The target is a DUF4332 domain-containing protein from Cyanobacteriota.

Target sequence: MNIPHQYRSPMASPAYPLEQLPGLSATHAQGMARLGLTSTDQLRRYGATIDHRQTLAKKIQVPLRYVTKWVILAELARVPAVGCEFNGLLLHAGIISVAQLADATAQGLYTRLRRLHVATLQRNDLCPTPDQVSLWIQQAKVLARSA

Starting minibinder: MIKEYFKKMFEEQFKKFNELNLEEFKEVNSDIFNEATESFEEEIEKIEDEKERKELEKELLEGREDYQDYFAEAFYKFFQ

Predicted starting complex, target first:
């Protein structure tokens, strides 16, 4: 009945509706859709250059920093176990790219997430587990190699 | 000593960072980190004394972890 873990499908990089990005409103999503951007994968590809991020920020009337944050979040969402559930937490912990996540150690990142979670959210029971952090890093390493 | 190298490397690299060079910075920083790691690994591999080799391997691991922590802290502050 249960398929052993070793026979599961290879990891895939998901794409999400832009509204799932933290802080991205429906109005922002409509403005981006007018430029042909409707998914996190499209946003990260378009926003890979400063000129495009500046154009987008002007078109939807937000500070450049907002667009830069959303592009970072869209890149982090490529990691399936991170998605849009944990990309904001990773940015809050200072992770801004898949390559940086791939270079992290599970112990170091978990320790920082614990510290930030306690100090900022004041709740330990909402912190990701060490196994979840290890999975994020493992998936990031695969993505960084596969281009 | 290895840890101090990574600390100094962080300080020099982060001075160069800004929002306008984000993409280039991410690529260069990864290359420098890997190059430094490989250089230390090569030097440590030449050490015949096992105890000294193990101690330096630990220091390298810790220096690499510190480097990532320094950048994460700096990026956290930058993107607040």
């Amino acid at each position: 009945m249960n398929i052993p873990h070793q026979y599961r499908s290879p990891m895939a990089s998901p794409a999400y509706p832009l509204e799932q990005l933290p802080g991205l409103s429906a109005t922002h999503a409509q403005g981006m859709a007018r430029l042909g951007l409707t998914s996190t994968d499209q946003l990260r590809r378009y926003g890979a250059t400063i000129d495009h991020r500046q154009t987008l920020a002007k078109k939807i009337q937000v500070p450049l920093r907002y667009v830069t944050k959303w592009v970072i979040l869209a890149e982090l969402a490529r990691v399936p176990a991170v998605g849009c559930e944990f990309n904001g937490l990773l940015l809050h912990a200072g992770i801004i790219s898949v390559a940086q996540l791939a270079d992290a150690t599970a112990q170091g990142l978990y320790t920082r997430l614990r510290r930030l979670h306690v100090a900022t959210l004041q709740r330990n029971d909402l912190c990701p587990t060490p196994d979840q952090v290890s999975l994020w890093i493992q998936q990031a390493k695969v993505l960084a190699r596969s281009a | 000593m290895i840890k101090e190298y990574f600390k100094k490397m962080f300080e020099e690299q982060f001075k160069k960072f800004n929002e306008l060079n984000l993409e280039e910075f991410k690529e260069v920083n990864s290359d420098i980190f890997n190059e430094a790691t490989e250089s230390f690994e090569e030097e440590i591999e030449k050490i015949e004394d096992e105890k000294e080799r193990k101690e330096l391997e630990k220091e390298l691991l810790e220096g690499r972890e510190d480097y990532q922590d320094y950048f994460a802290e700096a990026f956290y502050k930058f993107f607040q």

Every structure and binding outcome described here is a computed prediction, with no laboratory measurement behind it.

## Candidate 1

A72K and F75W together are predicted to impair binding severely. In the starting design, the binder's third helix sets Ala72 against the target's Ala93, and Phe75 against its Gly94 and Ile96. Both replacements are larger and may crowd this close fit, but the candidate cannot be placed reliably enough to tell.

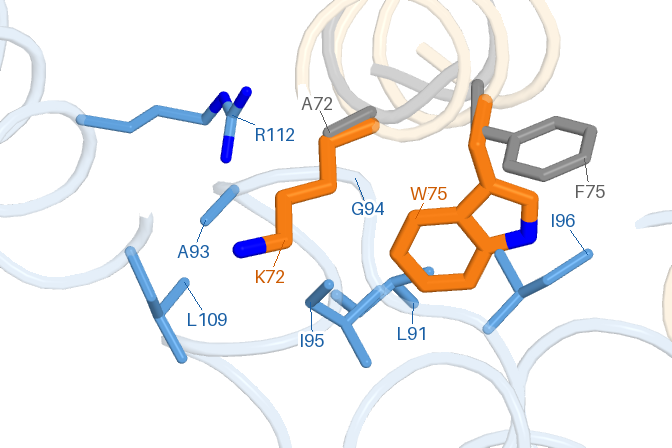
A72K and F75W overlaid on the starting pose near target Ala93, Gly94 and Ile96, with old side chains gray, new ones orange and target residues blue. Here and below, any dashes link polar atoms that lie close in one sampled model; only those that persist from model to model count as bonds in the text.

## Candidate 2

With E23P, D69E, F71E and Y76L, predicted affinity decreases sharply. The binder's Glu23 and Asp69 originally form salt bridges to target Arg53 and Arg112, while its Tyr76 rests on target His92 and its Phe71 grazes target Gly94. No dependable complex emerges. Proline could disturb the second helix, though any of these substitutions may contribute.

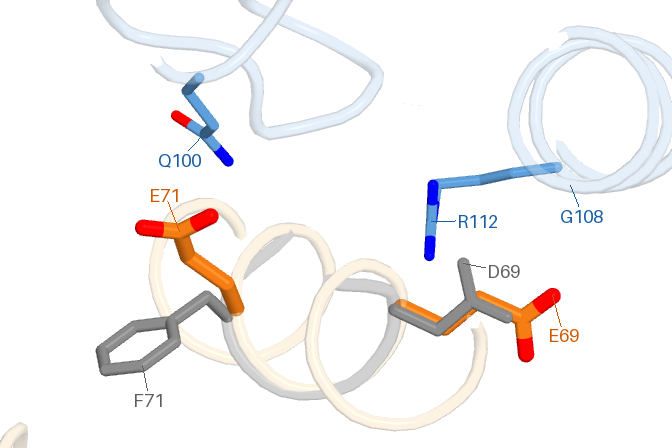
D69E and F71E overlaid on the starting pose near target Gln100, Gly108 and Arg112.

## Candidate 3

S30L, E65A, F71V and F75Y come out far behind in the prediction, with no clear binding position. Alanine cannot reproduce Glu65's hydrogen bond to target Thr105, and tyrosine adds a polar hydroxyl to the ring that meets target Ile96. Ser30 and Phe71 had only marginal contacts to lose.

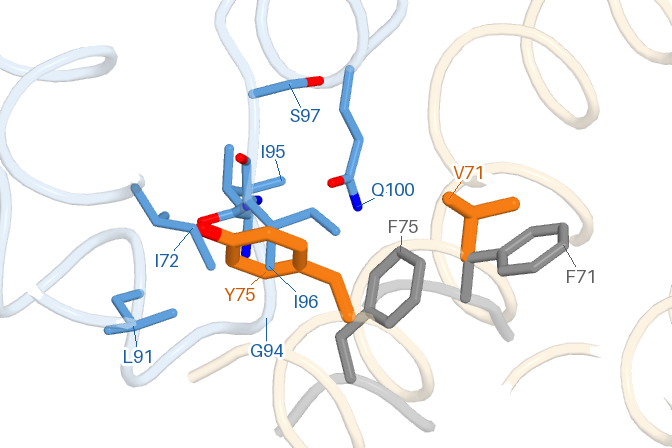
F75Y and F71V overlaid on the starting pose near target Gly94, Ile96 and Gln100.

## Candidate 4

N21H with S30H is predicted to be helpful. Ser30, on the binder's second helix, only brushes target Asp103. The longer histidine hydrogen-bonds to that aspartate and lies against both it and target Ala99. Loop position 21 makes no lasting contact in either form, so His30 is the likelier contributor. The binder's Gln80 also gains a backbone hydrogen bond with target Arg65. Both substitutions enter the working design.

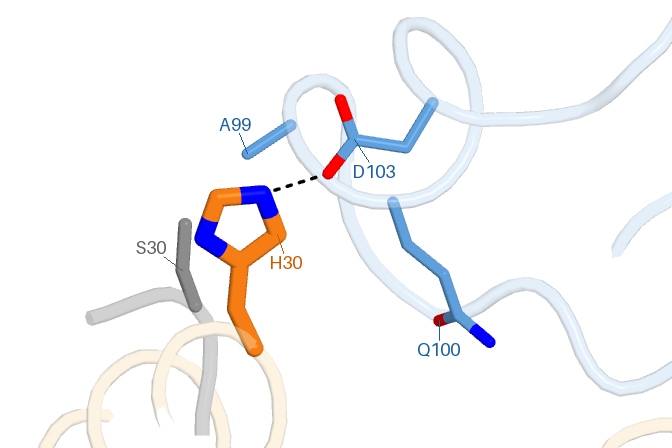
S30H beside target Ala99, Gln100 and Asp103.

## Candidate 5

The combination of L22G, E23R and F78A is computed to be strongly unfavorable, and its placement is uncertain. Leu22 had nestled against target Arg53, Thr68 and Ile72, and Phe78 against target Arg65. Glycine and alanine strip away that bulk. Arginine could in principle relieve the repulsion between Glu23 and target Glu75, but no benefit shows in this company.

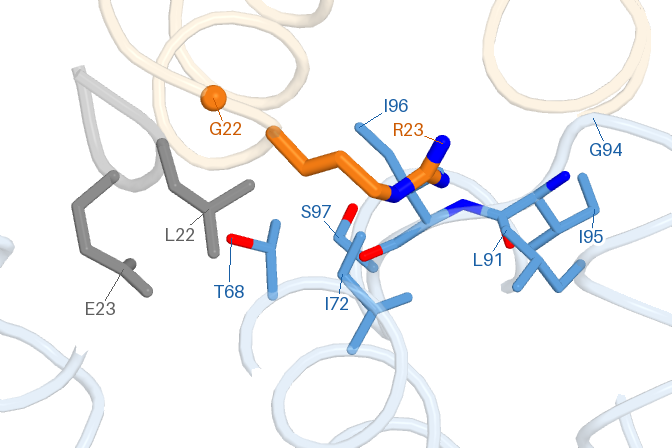
L22G and E23R overlaid on the working design's pose near target Thr68, Ile72 and Ile96.

## Candidate 6

Q68S, A72K, F75L and Y76N are predicted to be very harmful. All alter the third helix, where Gln68 hydrogen-bonds to target Gln100 and the other residues cover the target's stretch from His92 to Ile96. Shorter side chains may leave gaps while lysine crowds Ala72's spot, although there is no trustworthy model to check.

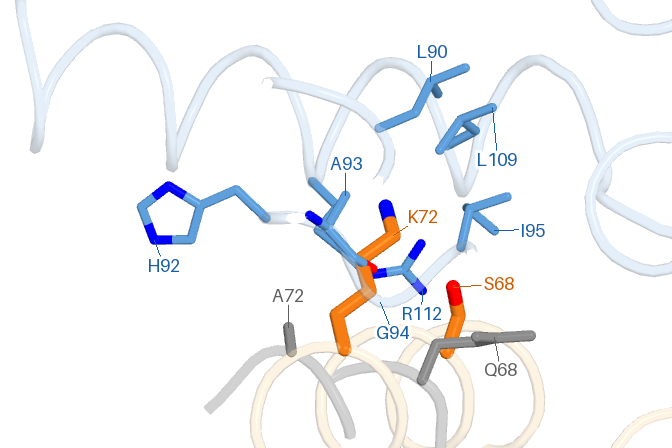
Q68S and A72K overlaid on the working design's pose near target Ala93, Gly94 and Arg112.

## Candidate 7

Predicted affinity falls steeply with E65D and A72L, and the binding position is unresolved. Aspartate shortens a side chain that currently forms a salt bridge with target Arg112, while leucine adds bulk against target Ala93. Both lysine and leucine at 72 have now accompanied large losses, suggesting limited room, though neither was tried alone.

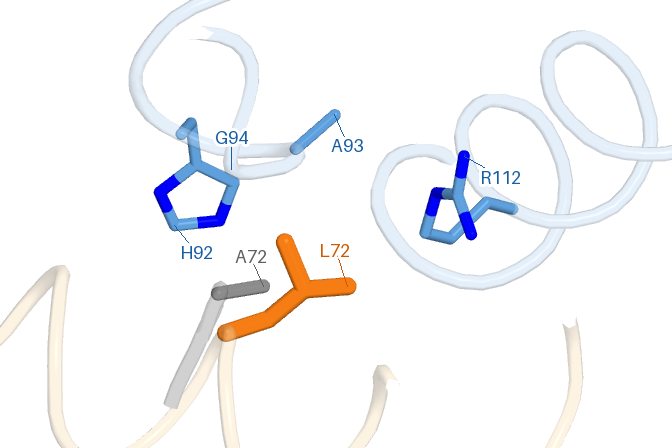
A72L beside target His92, Ala93, Gly94 and Arg112.

## Candidate 8

H30V, R64Y and F79L come out behind in the prediction. Valine cannot make His30's hydrogen bond to target Asp103, a residue that the binder's Arg64 only skims. Leucine replaces a ring spread across target Arg65, Thr68, Lys69, Ile72 and Leu91. The new complex is too uncertain to show which change matters.

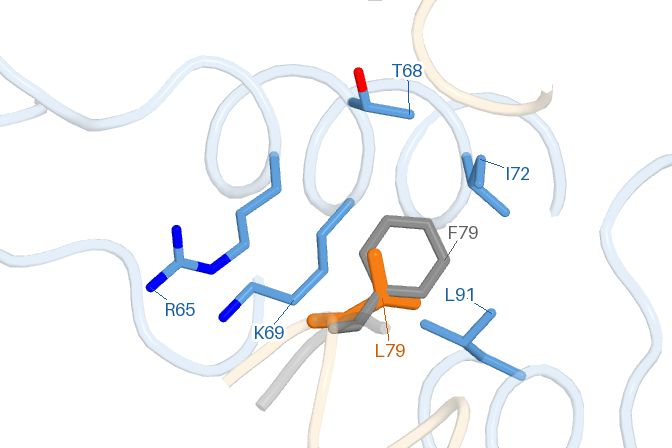
F79L beside target Arg65, Thr68, Lys69, Ile72 and Leu91.

## Candidate 9

L20D, K26Y, R64Q and Q68E are predicted to be harmless, with no clear gain either. Tyr26 gives up lysine's salt bridge to target Glu75 and lies against target Ile96 and Gln100. Glu68 loses the hydrogen bond to that Gln100, Asp20 makes faint contacts, and Gln64 makes none that persist.

The binder repositions, and its Glu23 and Glu65 pair with target Arg53 and Arg115, perhaps offsetting the losses. The working design is unchanged.

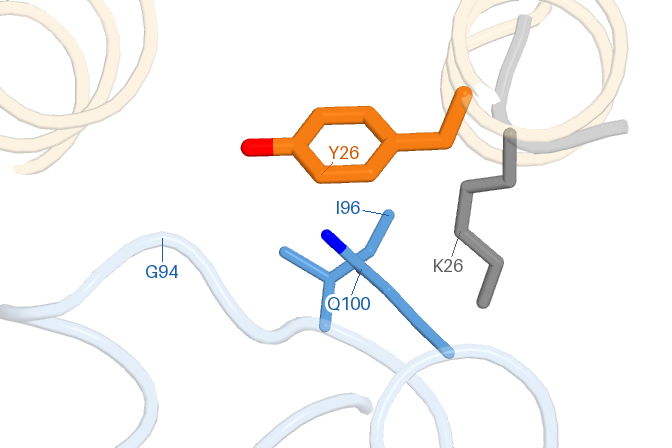
K26Y near target Gly94, Ile96 and Gln100, with the old binder overlaid on the new pose.

## Candidate 10

E23I, K26R, N34K and F78N are predicted to improve binding. Glu23 had sat near the like charge of target Glu75, whereas isoleucine fits against target Arg53, Thr68, Val71 and Ile72. Arg26 keeps the salt bridge to that Glu75, and its guanidinium group offers more hydrogen-bond donors than lysine's tip. The residue now also bonds to the backbone of target Ile96.

These gains plausibly outweigh losing Asn34's hydrogen bond to target Asp103 and Phe78's contact with target Arg65. The binder also resettles, pairing its Glu24 with target Arg53. All four substitutions carry forward.

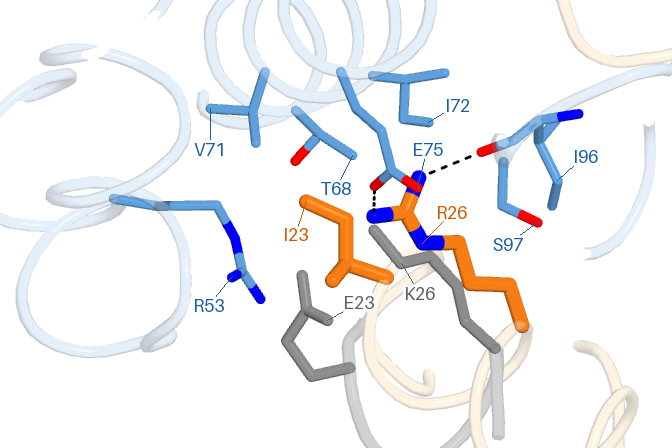
K26R and E23I among target Arg53, Thr68, Val71, Ile72, Glu75 and Ile96.

## Candidate 11

E4K, L22I, H30N and Q68E bring a large decrease in predicted affinity. Ile22 loses leucine's hold on target Thr68, Ile72 and Ile96, and Asn30 loses the hydrogen bond to target Asp103. Glu68 leaves that aspartate for target Arg112, possibly through charge repulsion. Position 4 stays out of contact. As the binder moves, its Ile23 and Glu24 release target Arg53, and new salt bridges elsewhere appear not to compensate.

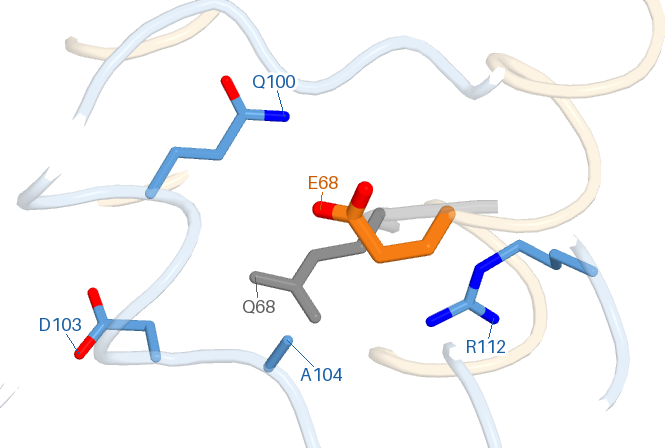
Q68E near target Gln100, Asp103, Ala104 and Arg112.

## Candidate 12

L22V with R26K is computed to be unfavorable. The shorter valine scarcely reaches target Thr68, Ile72 and Ile96. Lys26 still lies along target Ile96 and Ser97, but loses both the backbone hydrogen bond and the salt bridge to target Glu75. Lysine made that bridge in earlier designs, so arginine's advantage may depend on the present arrangement.

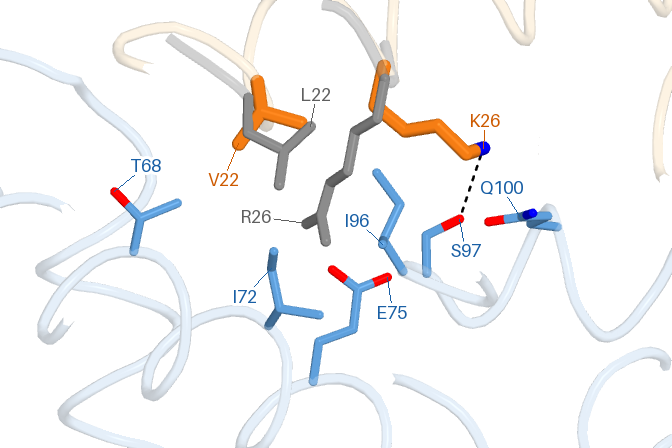
R26K and L22V near target Thr68, Ile72, Glu75, Ile96 and Ser97.

## Candidate 13

E65Q, A74L and F75L are predicted to impair binding. Gln65 loses the hydrogen bond to target Thr105, which a charged carboxylate may accept more readily. Leu75 keeps contact with target Gly94 but not Ile96, and position 74 stays clear of the target. A new salt bridge from binder Lys34 to target Asp103 apparently does not cover these losses.

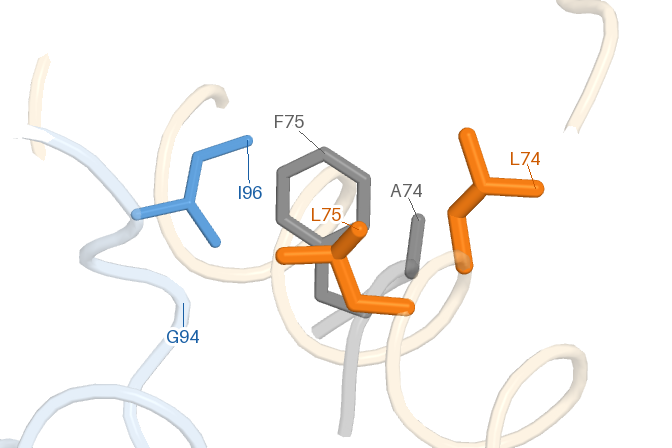
F75L and A74L near target Gly94 and Ile96.

## Candidate 14

The candidate carrying I23D, Y76Q and F79W lands far behind in the prediction, without a credible binding position. Aspartate puts a charge where Ile23 meets a largely nonpolar patch. Glutamine removes the ring lying on target His92 and Leu116, and tryptophan adds bulk by target Lys69 and Leu91. Each is a plausible liability.

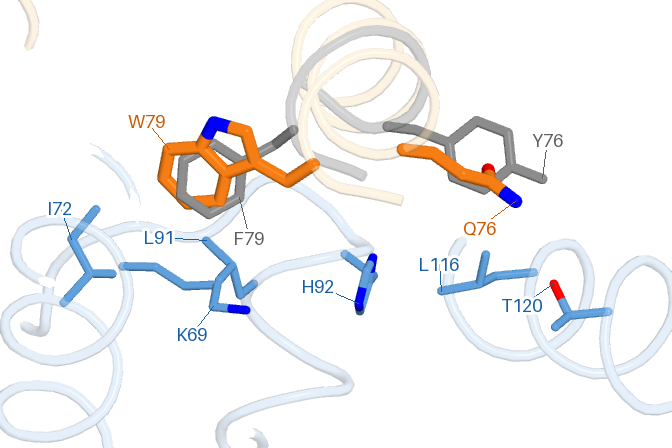
F79W and Y76Q near target Lys69, Leu91, His92 and Leu116.

## Candidate 15

Predicted affinity decreases with F33L and E65D. Leu33 loses the contact that phenylalanine made with target Asp103. Asp65 keeps the negative charge but no longer hydrogen-bonds to target Thr105, suggesting that length matters here too. The binder's Leu22 also slips off target Ile72.

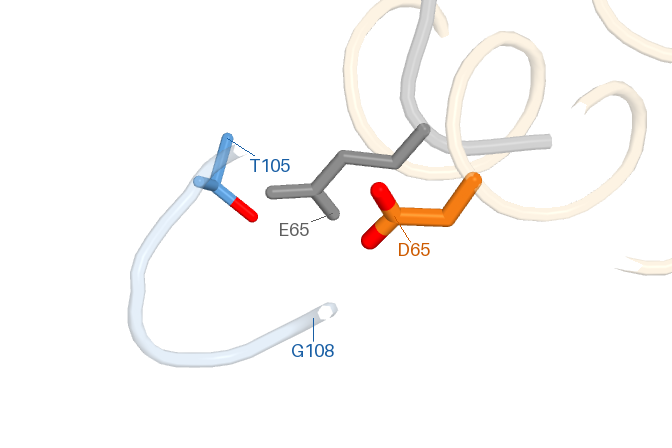
E65D beside target Thr105 and Gly108.

## Candidate 16

E24D, Q68I and F75L are computed to be highly unfavorable. Aspartate shortens the partner of target Arg53, isoleucine puts a nonpolar group by target Asp103, and Leu75 has already once failed to contact target Ile96. These remain suspicions, since the candidate's placement is unreliable.

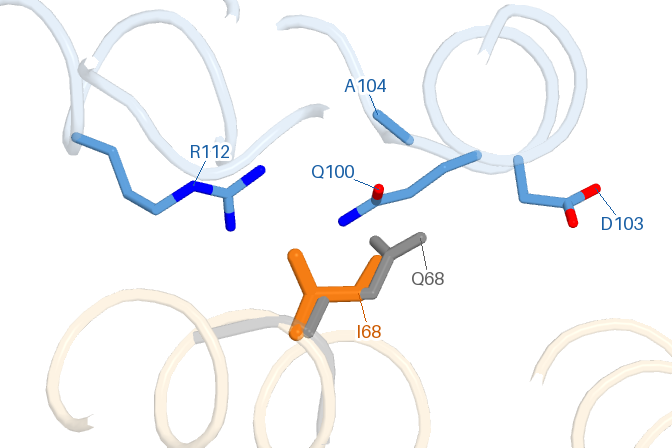
Q68I overlaid on the working design's pose near target Gln100, Asp103, Ala104 and Arg112.

## Candidate 17

R26L, F33H, E73W and F79Y are predicted to do great harm, and yield no well-defined complex. Leucine and tryptophan remove the charges that paired Arg26 with target Glu75 and Glu73 with target Arg115. The other substitutions put more polar rings by target Asp103 and Leu91. Their separate effects are unknown.

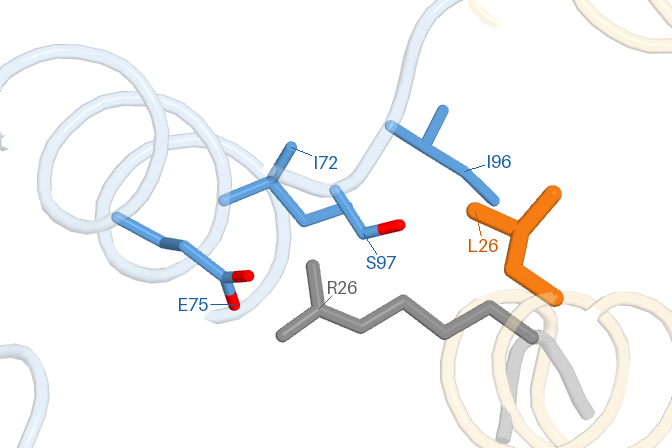
R26L overlaid on the working design's pose near target Ile72, Glu75, Ile96 and Ser97.

## Candidate 18

With L20E, F75I and F79L, predicted affinity increases greatly. Glu20, in the binder's loop, rests against target Leu64, where leucine made no lasting contact. Ile75 keeps both target Gly94 and Ile96, so its branching may suit this surface better than leucine's. Leu79 gives up target Lys69 and only grazes target Leu91.

These modest contact changes do not explain so large a gain, and no substitution can be singled out. F79L also appeared in candidate 8, which fell behind with different companions. All three substitutions are kept.

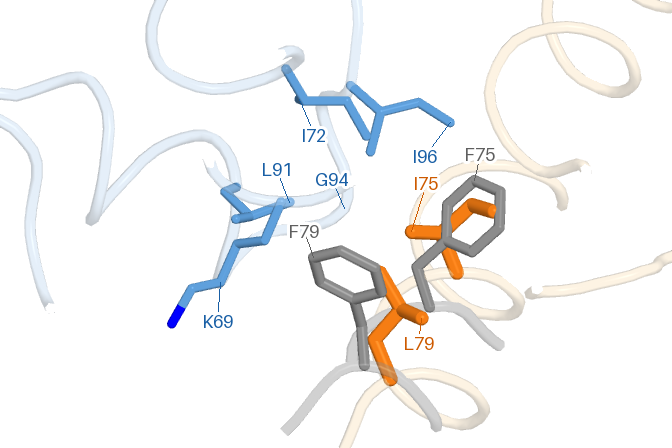
F75I and F79L near target Lys69, Ile72, Leu91, Gly94 and Ile96.

## What the predictions favor

Candidate 18 is the best design overall, far ahead of the start in predicted binding and with a confidently modelled interface.

Final sequence: MIKEYFKKMFEEQFKKFNEEHLIEFREVNHDIFKEATESFEEEIEKIEDEKERKELEKELLEGREDYQDYFAEAIYKNLQ

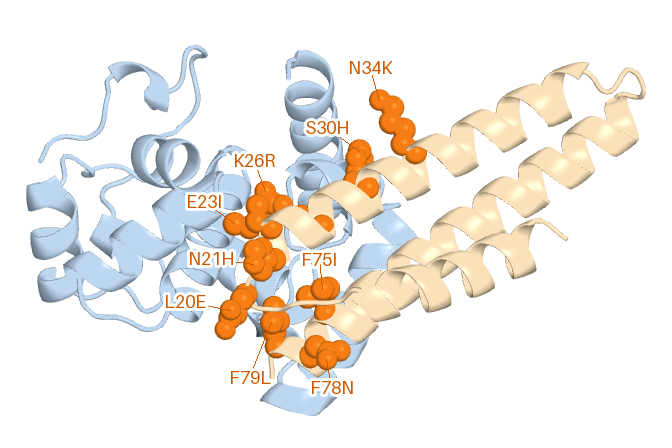
The final complex, with the target pale blue, the binder pale orange and side chains that differ from the start as orange spheres.

Most substitutions came in groups, so preferences at single positions are inferences. On the binder's second helix, the predictions favor hydrophobic Leu22 and Ile23 against the target surface around Ile72. Around them, binder Glu24 pairs with target Arg53, Arg26 with target Glu75 and the Ile96 backbone, and His30 and Phe33 meet target Asp103.

On the third helix, they favor a small Ala72 and a nonpolar Ile75 by target Gly94, with aromatic Tyr76 on target His92 and Leu116. Binder Glu65 and Gln68 hydrogen-bond to target Thr105 and the Asp103 backbone, while acidic Asp69 and Glu73 pair with target Arg112. Position 79 does not appear to need a ring.

The changes to avoid are bulk at binder position 72, shrinking or reshaping Leu22, charge at 23, leucine or a larger ring at 75, and shortening or neutralizing Glu65. Even conservative swaps can cost a modelled contact, so this target appears to want the right length and branching as well as the right charge.